Side-chain preferences of a nanobody designed against a plasmid stabilization protein

The plasmid stabilization system protein of Gracilinema caldarium presents a chemically mixed site, formed by two helices and the edge of a strand. Aromatic and aliphatic side chains lie among acidic and basic ones, so a binder has to cover greasy surface while leaving nearby polar groups with either a partner or access to water. The problem was examined by mutating the binding loops (CDRs) of a 124-residue nanobody. All structures and binding outcomes were predicted by a computer model, and none was measured.

Target sequence, possibly a single domain of the protein: MNRDIVWSLDASDEFVEIILYITEHSGNNVARTIYEKIIKKIENLVDFPAIGRKVPELESVGNTEYYEIIESPWRIIYRYTENEVYIVSIIDGRRNIEEILYKKIIKGKIW

Starting nanobody sequence: DVQLVESGGGLVHPGGSLRLSCAASGRTDDIFAVGWFRQAPGKDREFVAAIYWPGTSKYYADSVQGRFTISRDNDKNSVYLQMNSLKPEDTAVYYCAALLLDNPGSFLEGFGYWGRGTQVTVSS

Backbone model:
């Protein structure tokens, strides 16, 4: 079964922000390495979408449809169907994740 | 130092299909994403679809979701836009663009290398 991986605009913006930050502070080679690690980890979800865990911060408020995988320190938030994996957000796990996720719920970005 | 050349535009009836191609050359190892944008007469340029490099991760504008498919050929540095179920409102000049992250900005604002465009016309 082939699933498409589709990114939200939020996730794409967050990813670019992360990679630009790493480029500025650690250089292009490190940034490319991190970029490729994140992309590869996300692409494994095509075949193994259930490998992630339920997002604890969302589960605690009754939302059990979202999963995460981790490329430390980044948490990659997604949901999936038989046909698609939706990348909803990529968040630095050292930040206040609950506040970030609650804002996305209020804005309708997370169902 | 990245060159992008579009092809495959043309005239098609509503409900028809077209496949656009974008060939990238030059500094292609530095590409993070390739995207398609379009501009209809009298309107602002708008995003259509993008694909991350080297993987197959994709992002689509809402207006084309389910009708358009972006893909790439790993061996030829080429990106394709398969456009199905075309409507008159899809009429525009279509531009290929590359994201290299050497221009600060958000994802959509960071596309800094552009082709010359190819015309797509959907009419009876």
């Amino acid at each position: 079964m082939n699933r498409d991986i589709v990114w939200s605009l939020d996730a794409s913006d967050e990813f670019v922000e992360i990679i630009l930050y790493i480029t500025e502070h650690s250089g292009n080679n490190v940034a490319r390495t991190i970029y490729e690690k994140i992309i590869k980890k996300i692409e494994n979800l095509v075949d193994f979408p259930a490998i992630g865990r339920k997002v604890p911060e969302l589960e605690s408020v009754g939302n059990t449809e979202y999963y995460e995988i981790i490329e430390s320190p980044w948490r990659i938030i997604y949901r999936y169907t038989e046909n698609e994996v939706y990348i909803v957000s990529i968040i630095d796990g050292r930040r206040n994740i609950e506040e970030i996720l609650y804002k996305k719920i209020i804005k309708g970005k997370i169902w | 130092d990245v060159q992008l050349v579009e092809s495959g535009g043309g005239l098609v009836h509503p409900g028809g299909s077209l496949r656009l191609s974008c060939a990238a050359s030059g500094r292609t190892d530095d590409i993070f994403a390739v995207g398609w944008f379009r501009q209809a007469p009298g309107k602002d340029r708008e995003f259509v679809a993008a694909i991350y490099w080297p993987g197959t991760s994709k992002y689509y504008a809402d207006s084309v979701q389910g009708r358009f498919t972006i893909s790439r050929d790993n061996d030829k540095n080429s990106v394709y836009l398969q456009m199905n179920s075309l409507k008159p409102e899809d009429t525009a000049v279509y531009y290929c663009a590359a994201l290299l992250l050497d221009n600060p900005g958000s994802f959509l604002e960071g596309f800094g290398y552009w082709g010359r465009g190819t015309q797509v016309t959907v009419s009876s």

Residues are numbered sequentially along each chain, not by an antibody scheme. In the starting model, the nanobody's CDR1 lay against target R32 and Y35, and its CDR3 ran along the target helix from L9 to L20. CDR2 reached both the helices and the strand, where binder K58 formed backbone hydrogen bonds with target I5 and W7 and a salt bridge with target D4. Each design was made from, and compared with, the best one so far, called the parent. Mutations always refer to the binder.

1. The mutation Y52R replaced a CDR2 tyrosine that rested against target W7 and F15 and hydrogen-bonded to target S12. The predicted consequence was a severe impairment of binding. The model could not place the variant reliably, so no new contacts could be assigned. Arginine probably suited this position poorly because it exchanged a flat ring for a flexible, charged chain among aromatic neighbours. The starting design remained the parent.

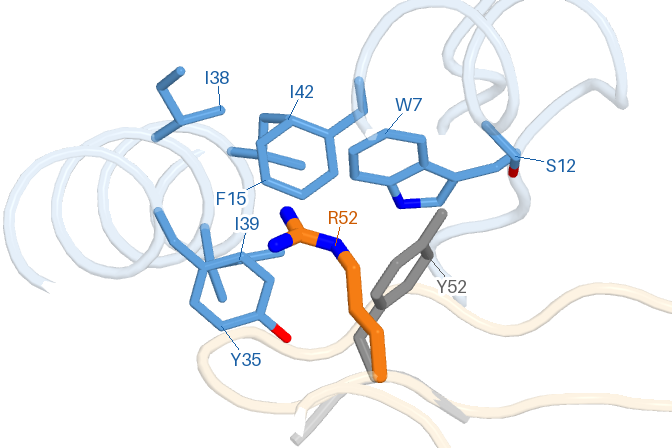
Y52R overlaid on the parent's pose near target W7, S12, F15 and Y35, with the old side chain in gray, the new one in orange and target residues in blue. Dashes in these pictures mark polar contacts in a single prediction; the text counts only contacts that most of the models share.

2. In F32W+Y52I, the same tyrosine was changed together with F32 of CDR1, which contacted target R32 and Y35 and made a backbone hydrogen bond to the latter. This design was predicted to bind far more loosely than the parent and was discarded. Its position on the target was uncertain. Both replacements were hydrophobic, which suggested that shape also mattered: tryptophan may have been too bulky, or isoleucine a poor substitute for a ring. The two effects could not be separated.

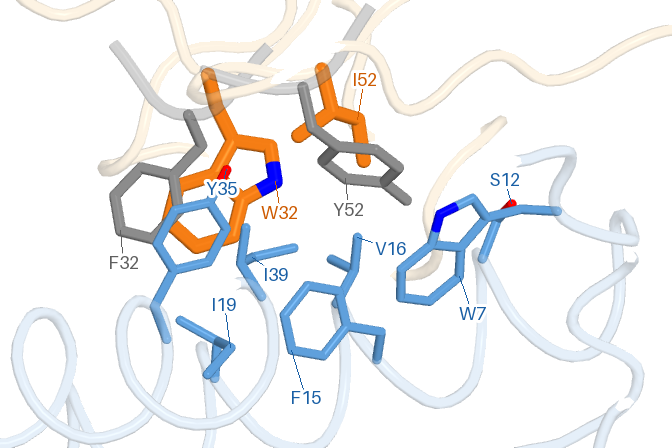
F32W+Y52I, shown with target W7, F15, I19, Y35 and I39.

3. T56G removed the side chain of a CDR2 residue that made a backbone hydrogen bond to target E43. According to the model, it was likely to diminish binding greatly, and it was not kept. No dependable complex emerged. The parent's contacts did not explain the loss, since glycine can still form backbone hydrogen bonds, although its extra flexibility may have unsettled the loop.

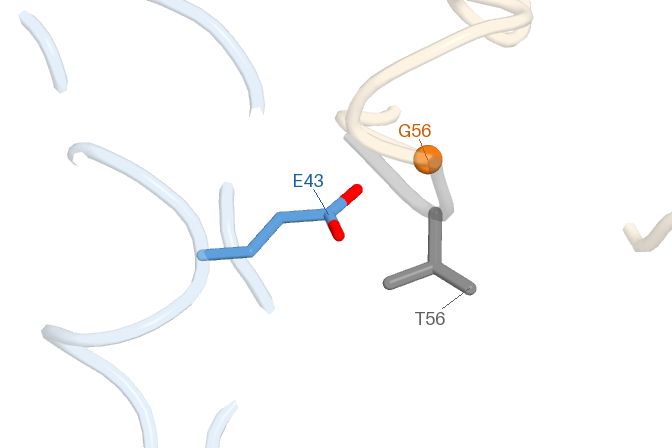
T56G overlaid on the parent's pose beside target E43.

4. S57D altered a CDR2 serine that lay against target W7 and hydrogen-bonded to it. The variant showed a large loss in computed affinity and was set aside. Its binding geometry was unresolved, but the parent's structure placed this position near target I5, I39, I42 and E43. A carboxylate there would plausibly lose contact with water among the isoleucines while also being repelled by the glutamate.

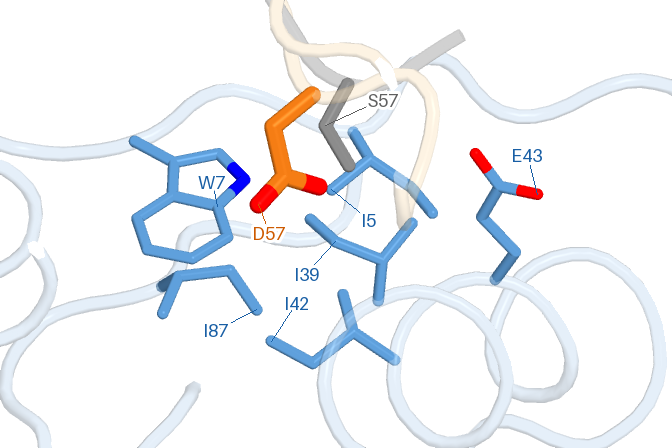
S57D overlaid on the parent's pose among target I5, W7, I39, I42 and E43.

5. Y52F removed only the hydroxyl from the tyrosine that contacted target W7 and F15 and hydrogen-bonded to target S12. Predicted binding was about level with that of the parent, which was retained. The phenylalanine still touched all three target residues, though without the hydrogen bond. Taken with the arginine result, this implied that the ring supplied most of the value of position 52 and that the hydroxyl was dispensable.

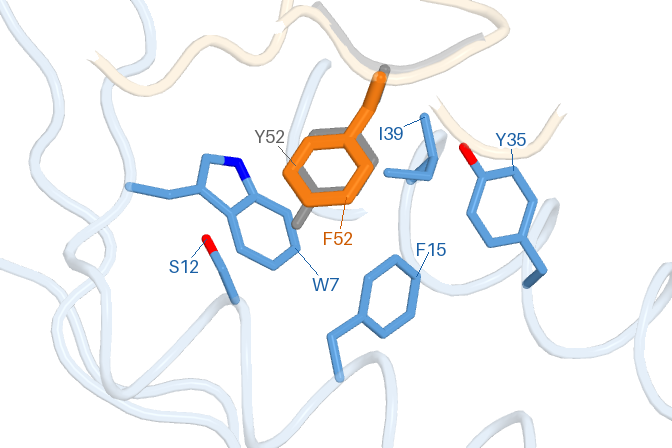
Y52F, shown with target W7, S12, F15, Y35 and I39.

6. F32Q+T56K changed the phenylalanine lying against target R32 and Y35 and the threonine that made a backbone bond to target E43. The pair was predicted to be unfavorable for binding and was dropped. Lysine might in principle have paired with E43, but the model gave no trustworthy arrangement in which to look for such a bridge. Either the loss of hydrophobic surface at 32 or the longer, charged chain at 56 could have been responsible.

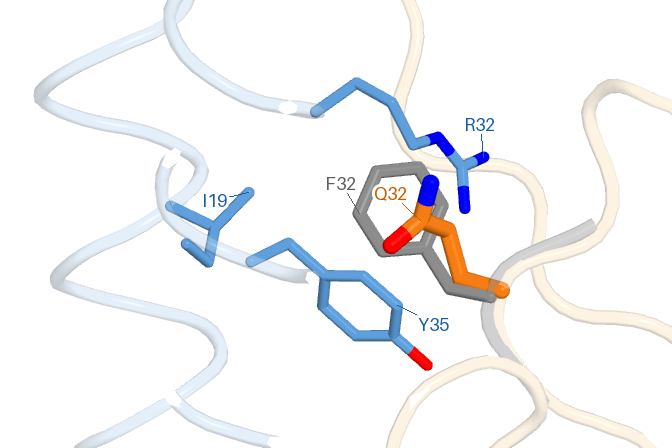
F32Q overlaid on the parent's pose near target I19, R32 and Y35.

7. F32I+S57A replaced the ring that contacted target R32 and Y35 and the serine that hydrogen-bonded to target W7. No net effect on binding was predicted, and the parent stayed in place. Binder I32 kept its contact and backbone bond with Y35, while binder A57 lay against target I5 and W7 without a hydrogen bond. Elsewhere, binder D30 gained a salt bridge with target R32, binder T56 another hydrogen bond to target E43, and binder L101 a backbone bond to target T23. An aliphatic residue at 32 and a small nonpolar one at 57 thus seemed tolerable together, although the added bonds may have offset some loss.

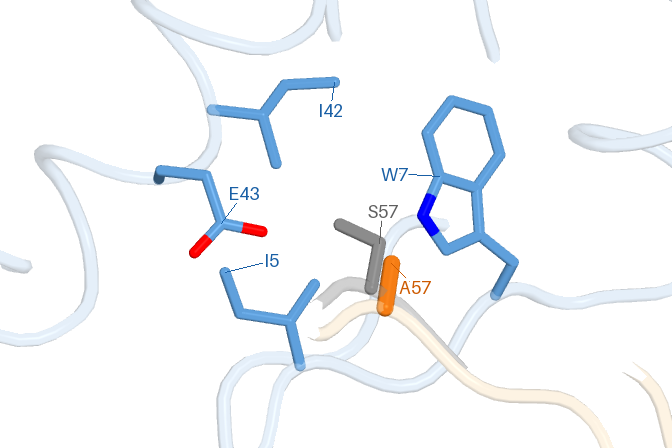
S57A, shown with target I5, W7, I42 and E43.

8. D29S+D30G exchanged two CDR1 aspartates, each of which made a backbone hydrogen bond to target R32. The design was expected to bind more loosely than the parent and was not adopted. Its contacts could not be established. Removing two negative charges near an arginine may have weakened electrostatic attraction, and the glycine may have loosened the loop, but neither mutation was tested alone.

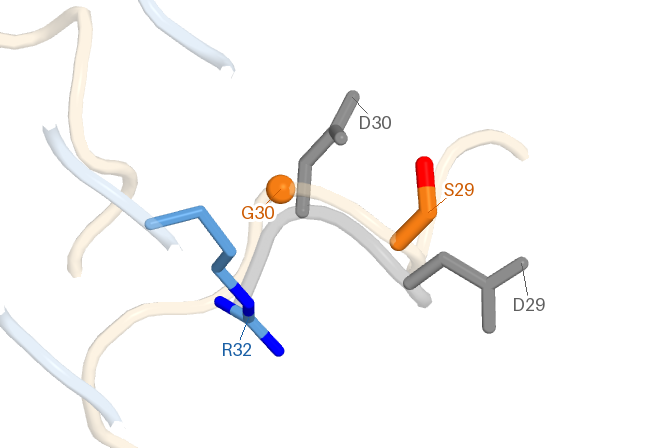
D29S+D30G, shown with target R32.

9. P54L replaced a CDR2 proline that only grazed target Y35. The model indicated that this would greatly enhance binding, and the design became the new parent. The leucine reached target E36, I39 and K40, and binder T56 gained an additional hydrogen bond to target E43. The longer side chain probably covered helix surface that proline had left unused, including the nonpolar stems of the glutamate and lysine. Release of the proline's backbone constraint may also have helped the loop settle.

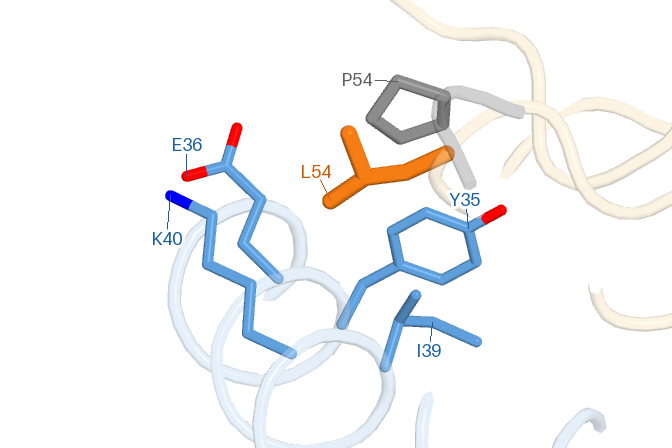
P54L, shown with target Y35, E36, I39 and K40.

10. R27P+G105R combined a mutation in CDR1, where the arginine had no persistent target contact, with one in CDR3, where the glycine brushed target V16 and L20. The variant showed a gain in computed affinity, and both mutations were carried forward with P54L. Binder P27 still made no lasting contact, and binder R105 remained only marginally in touch with the same two residues. The contacts therefore did not account for the gain. An effect on loop conformation was possible, but it could not be assigned to either mutation.

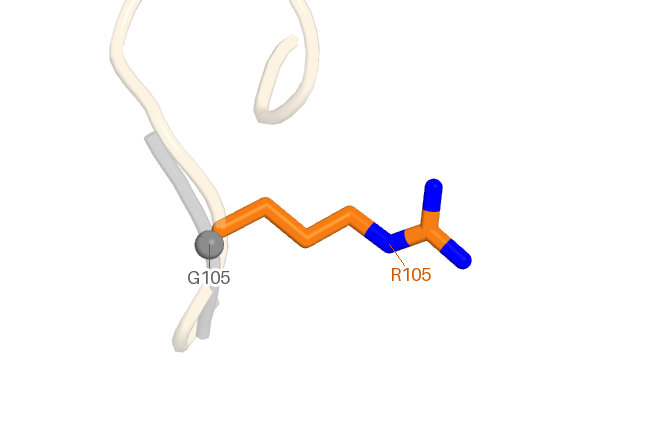
G105R, with no target residue close enough to be drawn.

11. S57N+N103D changed the serine bonded to target W7 and a CDR3 asparagine that lightly touched target L20. Predicted binding fell far below that of the parent, and neither mutation was kept. Binder N57 nevertheless preserved the hydrogen bond and lay against target I5, W7 and I39, while binder D103 still only skimmed L20. The longer list of contacts gave no sign of the loss. An amide crowded among hydrophobic residues could have been costly, as could a new negative charge near a helix that carries acidic groups.

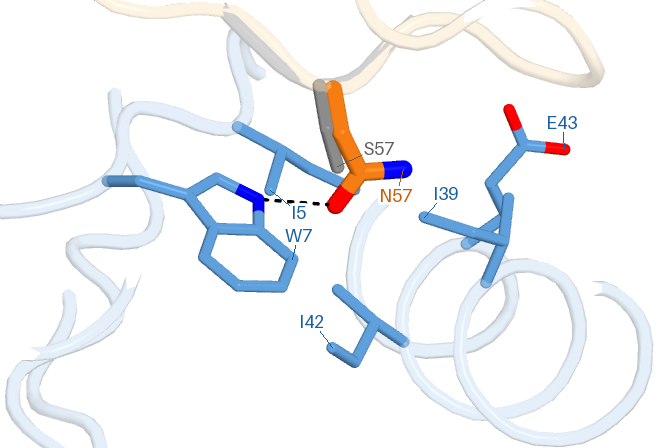
S57N, shown with target I5, W7, I39, I42 and E43.

12. Y52R was introduced again, now in a parent whose tyrosine contacted target Y35 and I39 as well as W7 and F15, and still hydrogen-bonded to target S12. The prediction was strongly unfavorable for binding, and the parent was unchanged. As in the first design, no reliable placement was found. The gains made elsewhere had not compensated, which supported the inference that this hydrophobic pocket accommodated a ring much better than a charge.

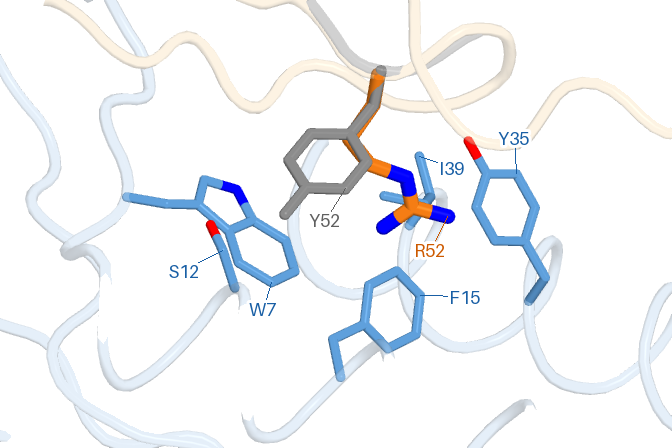
Y52R overlaid on the parent's pose among target W7, S12, F15, Y35 and I39.

13. P104K+F111Y altered two CDR3 residues, a proline in glancing contact with target L20 and a phenylalanine with no sustained target contact. An enhancement of binding was predicted, and the design became the parent. Binder K104 lay across L20 and formed a salt bridge with target E24, whereas binder Y111 stayed out of regular contact. Lysine suited this edge of the site, since its methylene groups could cover the leucine while its amine reached the acid. It was the more evident source of the gain, though no variant isolated it.

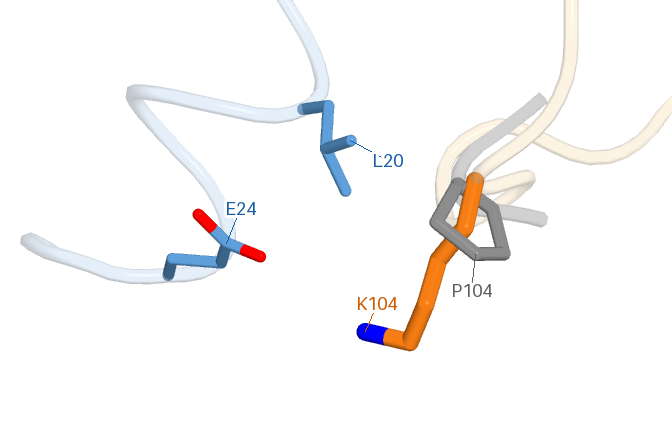
P104K, shown with target L20 and E24.

14. S57R+Y59F changed the serine bonded to target W7 and a CDR2 tyrosine resting on target S8 and L9. This design was predicted to bind far more loosely than the parent and was discarded. The model did not settle on a credible complex. Arginine may have been too large for the space beside the target strand, disturbing the backbone pairing of neighbouring binder K58, but a cost from losing the hydroxyl at 59 could not be excluded.

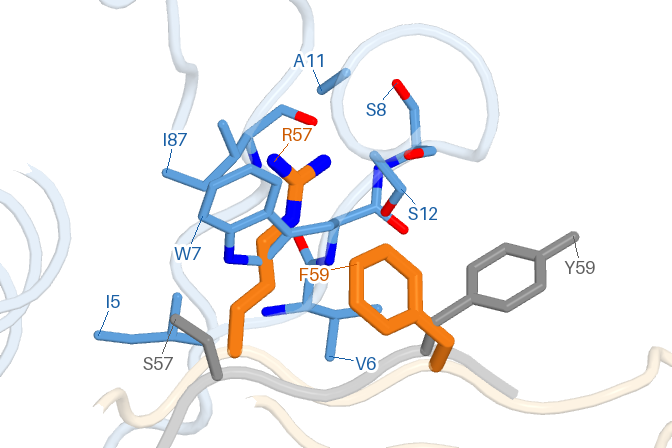
S57R+Y59F overlaid on the parent's pose near target I5, V6, W7, S8 and S12.

15. Y52Q+S57Y replaced the tyrosine enclosed by target W7, F15, Y35 and I39, along with the serine that also contacted W7. The calculation pointed to greatly diminished binding, and the pair was not retained. The variant's orientation remained undetermined. A ring at 57 evidently did not make up for the one removed from 52. Glutamine probably filled the pocket poorly and tyrosine may have crowded the strand, though their shares were unknown.

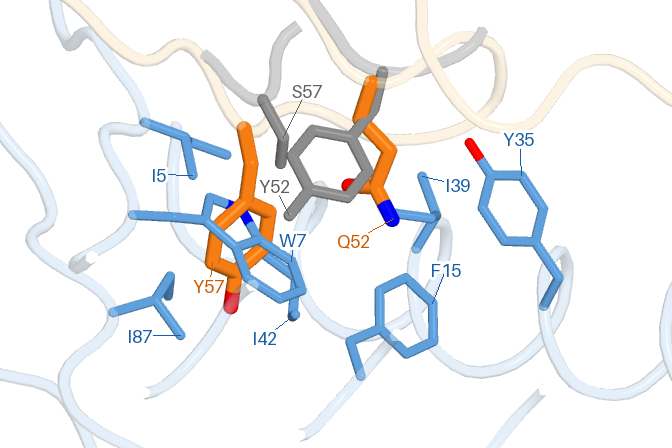
Y52Q+S57Y overlaid on the parent's pose among target I5, W7, F15, Y35 and I39.

16. F32S+S57T changed the phenylalanine, which in this parent contacted target F15, V16, I19 and Y35, and the serine bonded to target W7. The variant showed a large loss in computed affinity, and the parent was kept. No new contacts could be read with confidence. Serine at 32 would have left a hydrophobic patch uncovered, while the extra methyl of threonine may not have fitted at 57. Either could have caused the loss.

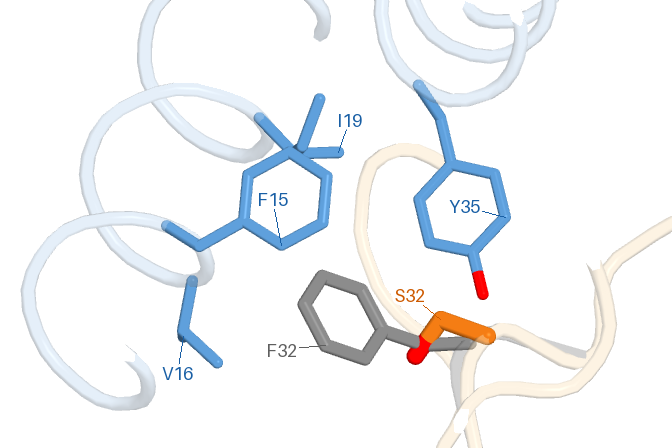
F32S overlaid on the parent's pose near target F15, V16, I19 and Y35.

The best design overall was design 13, which carried R27P+P54L+P104K+G105R+F111Y. It was predicted to bind far better than the starting nanobody, and its interface was modelled with confidence.

Final nanobody sequence: DVQLVESGGGLVHPGGSLRLSCAASGPTDDIFAVGWFRQAPGKDREFVAAIYWLGTSKYYADSVQGRFTISRDNDKNSVYLQMNSLKPEDTAVYYCAALLLDNKRSFLEGYGYWGRGTQVTVSS

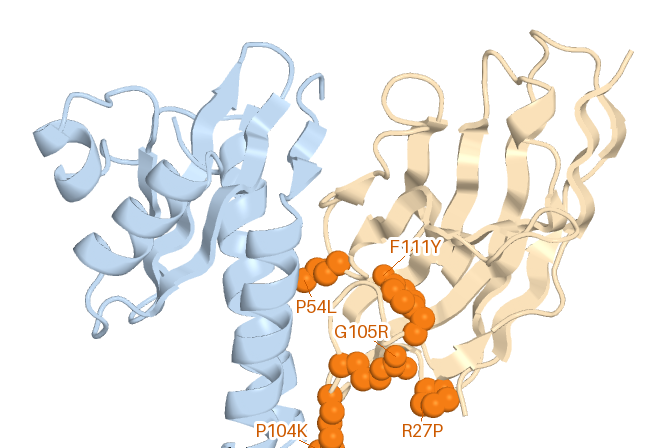
The final complex, with the target in pale blue, the binder in pale orange and the side chains that differ from the start as orange spheres.

The predictions favored a binder that covered the target's hydrophobic centre with well-fitted side chains. Position 52 called for an aromatic ring, tyrosine or phenylalanine, against target W7, F15, Y35 and I39. Position 32 appeared to need a hydrophobe of moderate size, phenylalanine or perhaps isoleucine, against target Y35. Leucine at 54, reaching target E36, I39 and K40, gave the clearest single improvement. Beside the strand, only the smallest residues tried at 57, serine and alanine, were compatible with undiminished predicted binding. Binder K58, L101, F107 and L108 also contributed to the modelled interface but were never varied.

At the rim, the predictions favored complementary polar groups: aspartates at 29 and 30 near target R32, threonine at 56 beside target E43, and lysine at 104 reaching target E24. They argued most directly against arginine at 52, glycine at 56 and aspartate at 57. With less certainty, because the mutations came in pairs, they also discouraged nonaromatic residues at 52, polar residues or tryptophan at 32, anything larger than serine at 57, and removal of both CDR1 aspartates.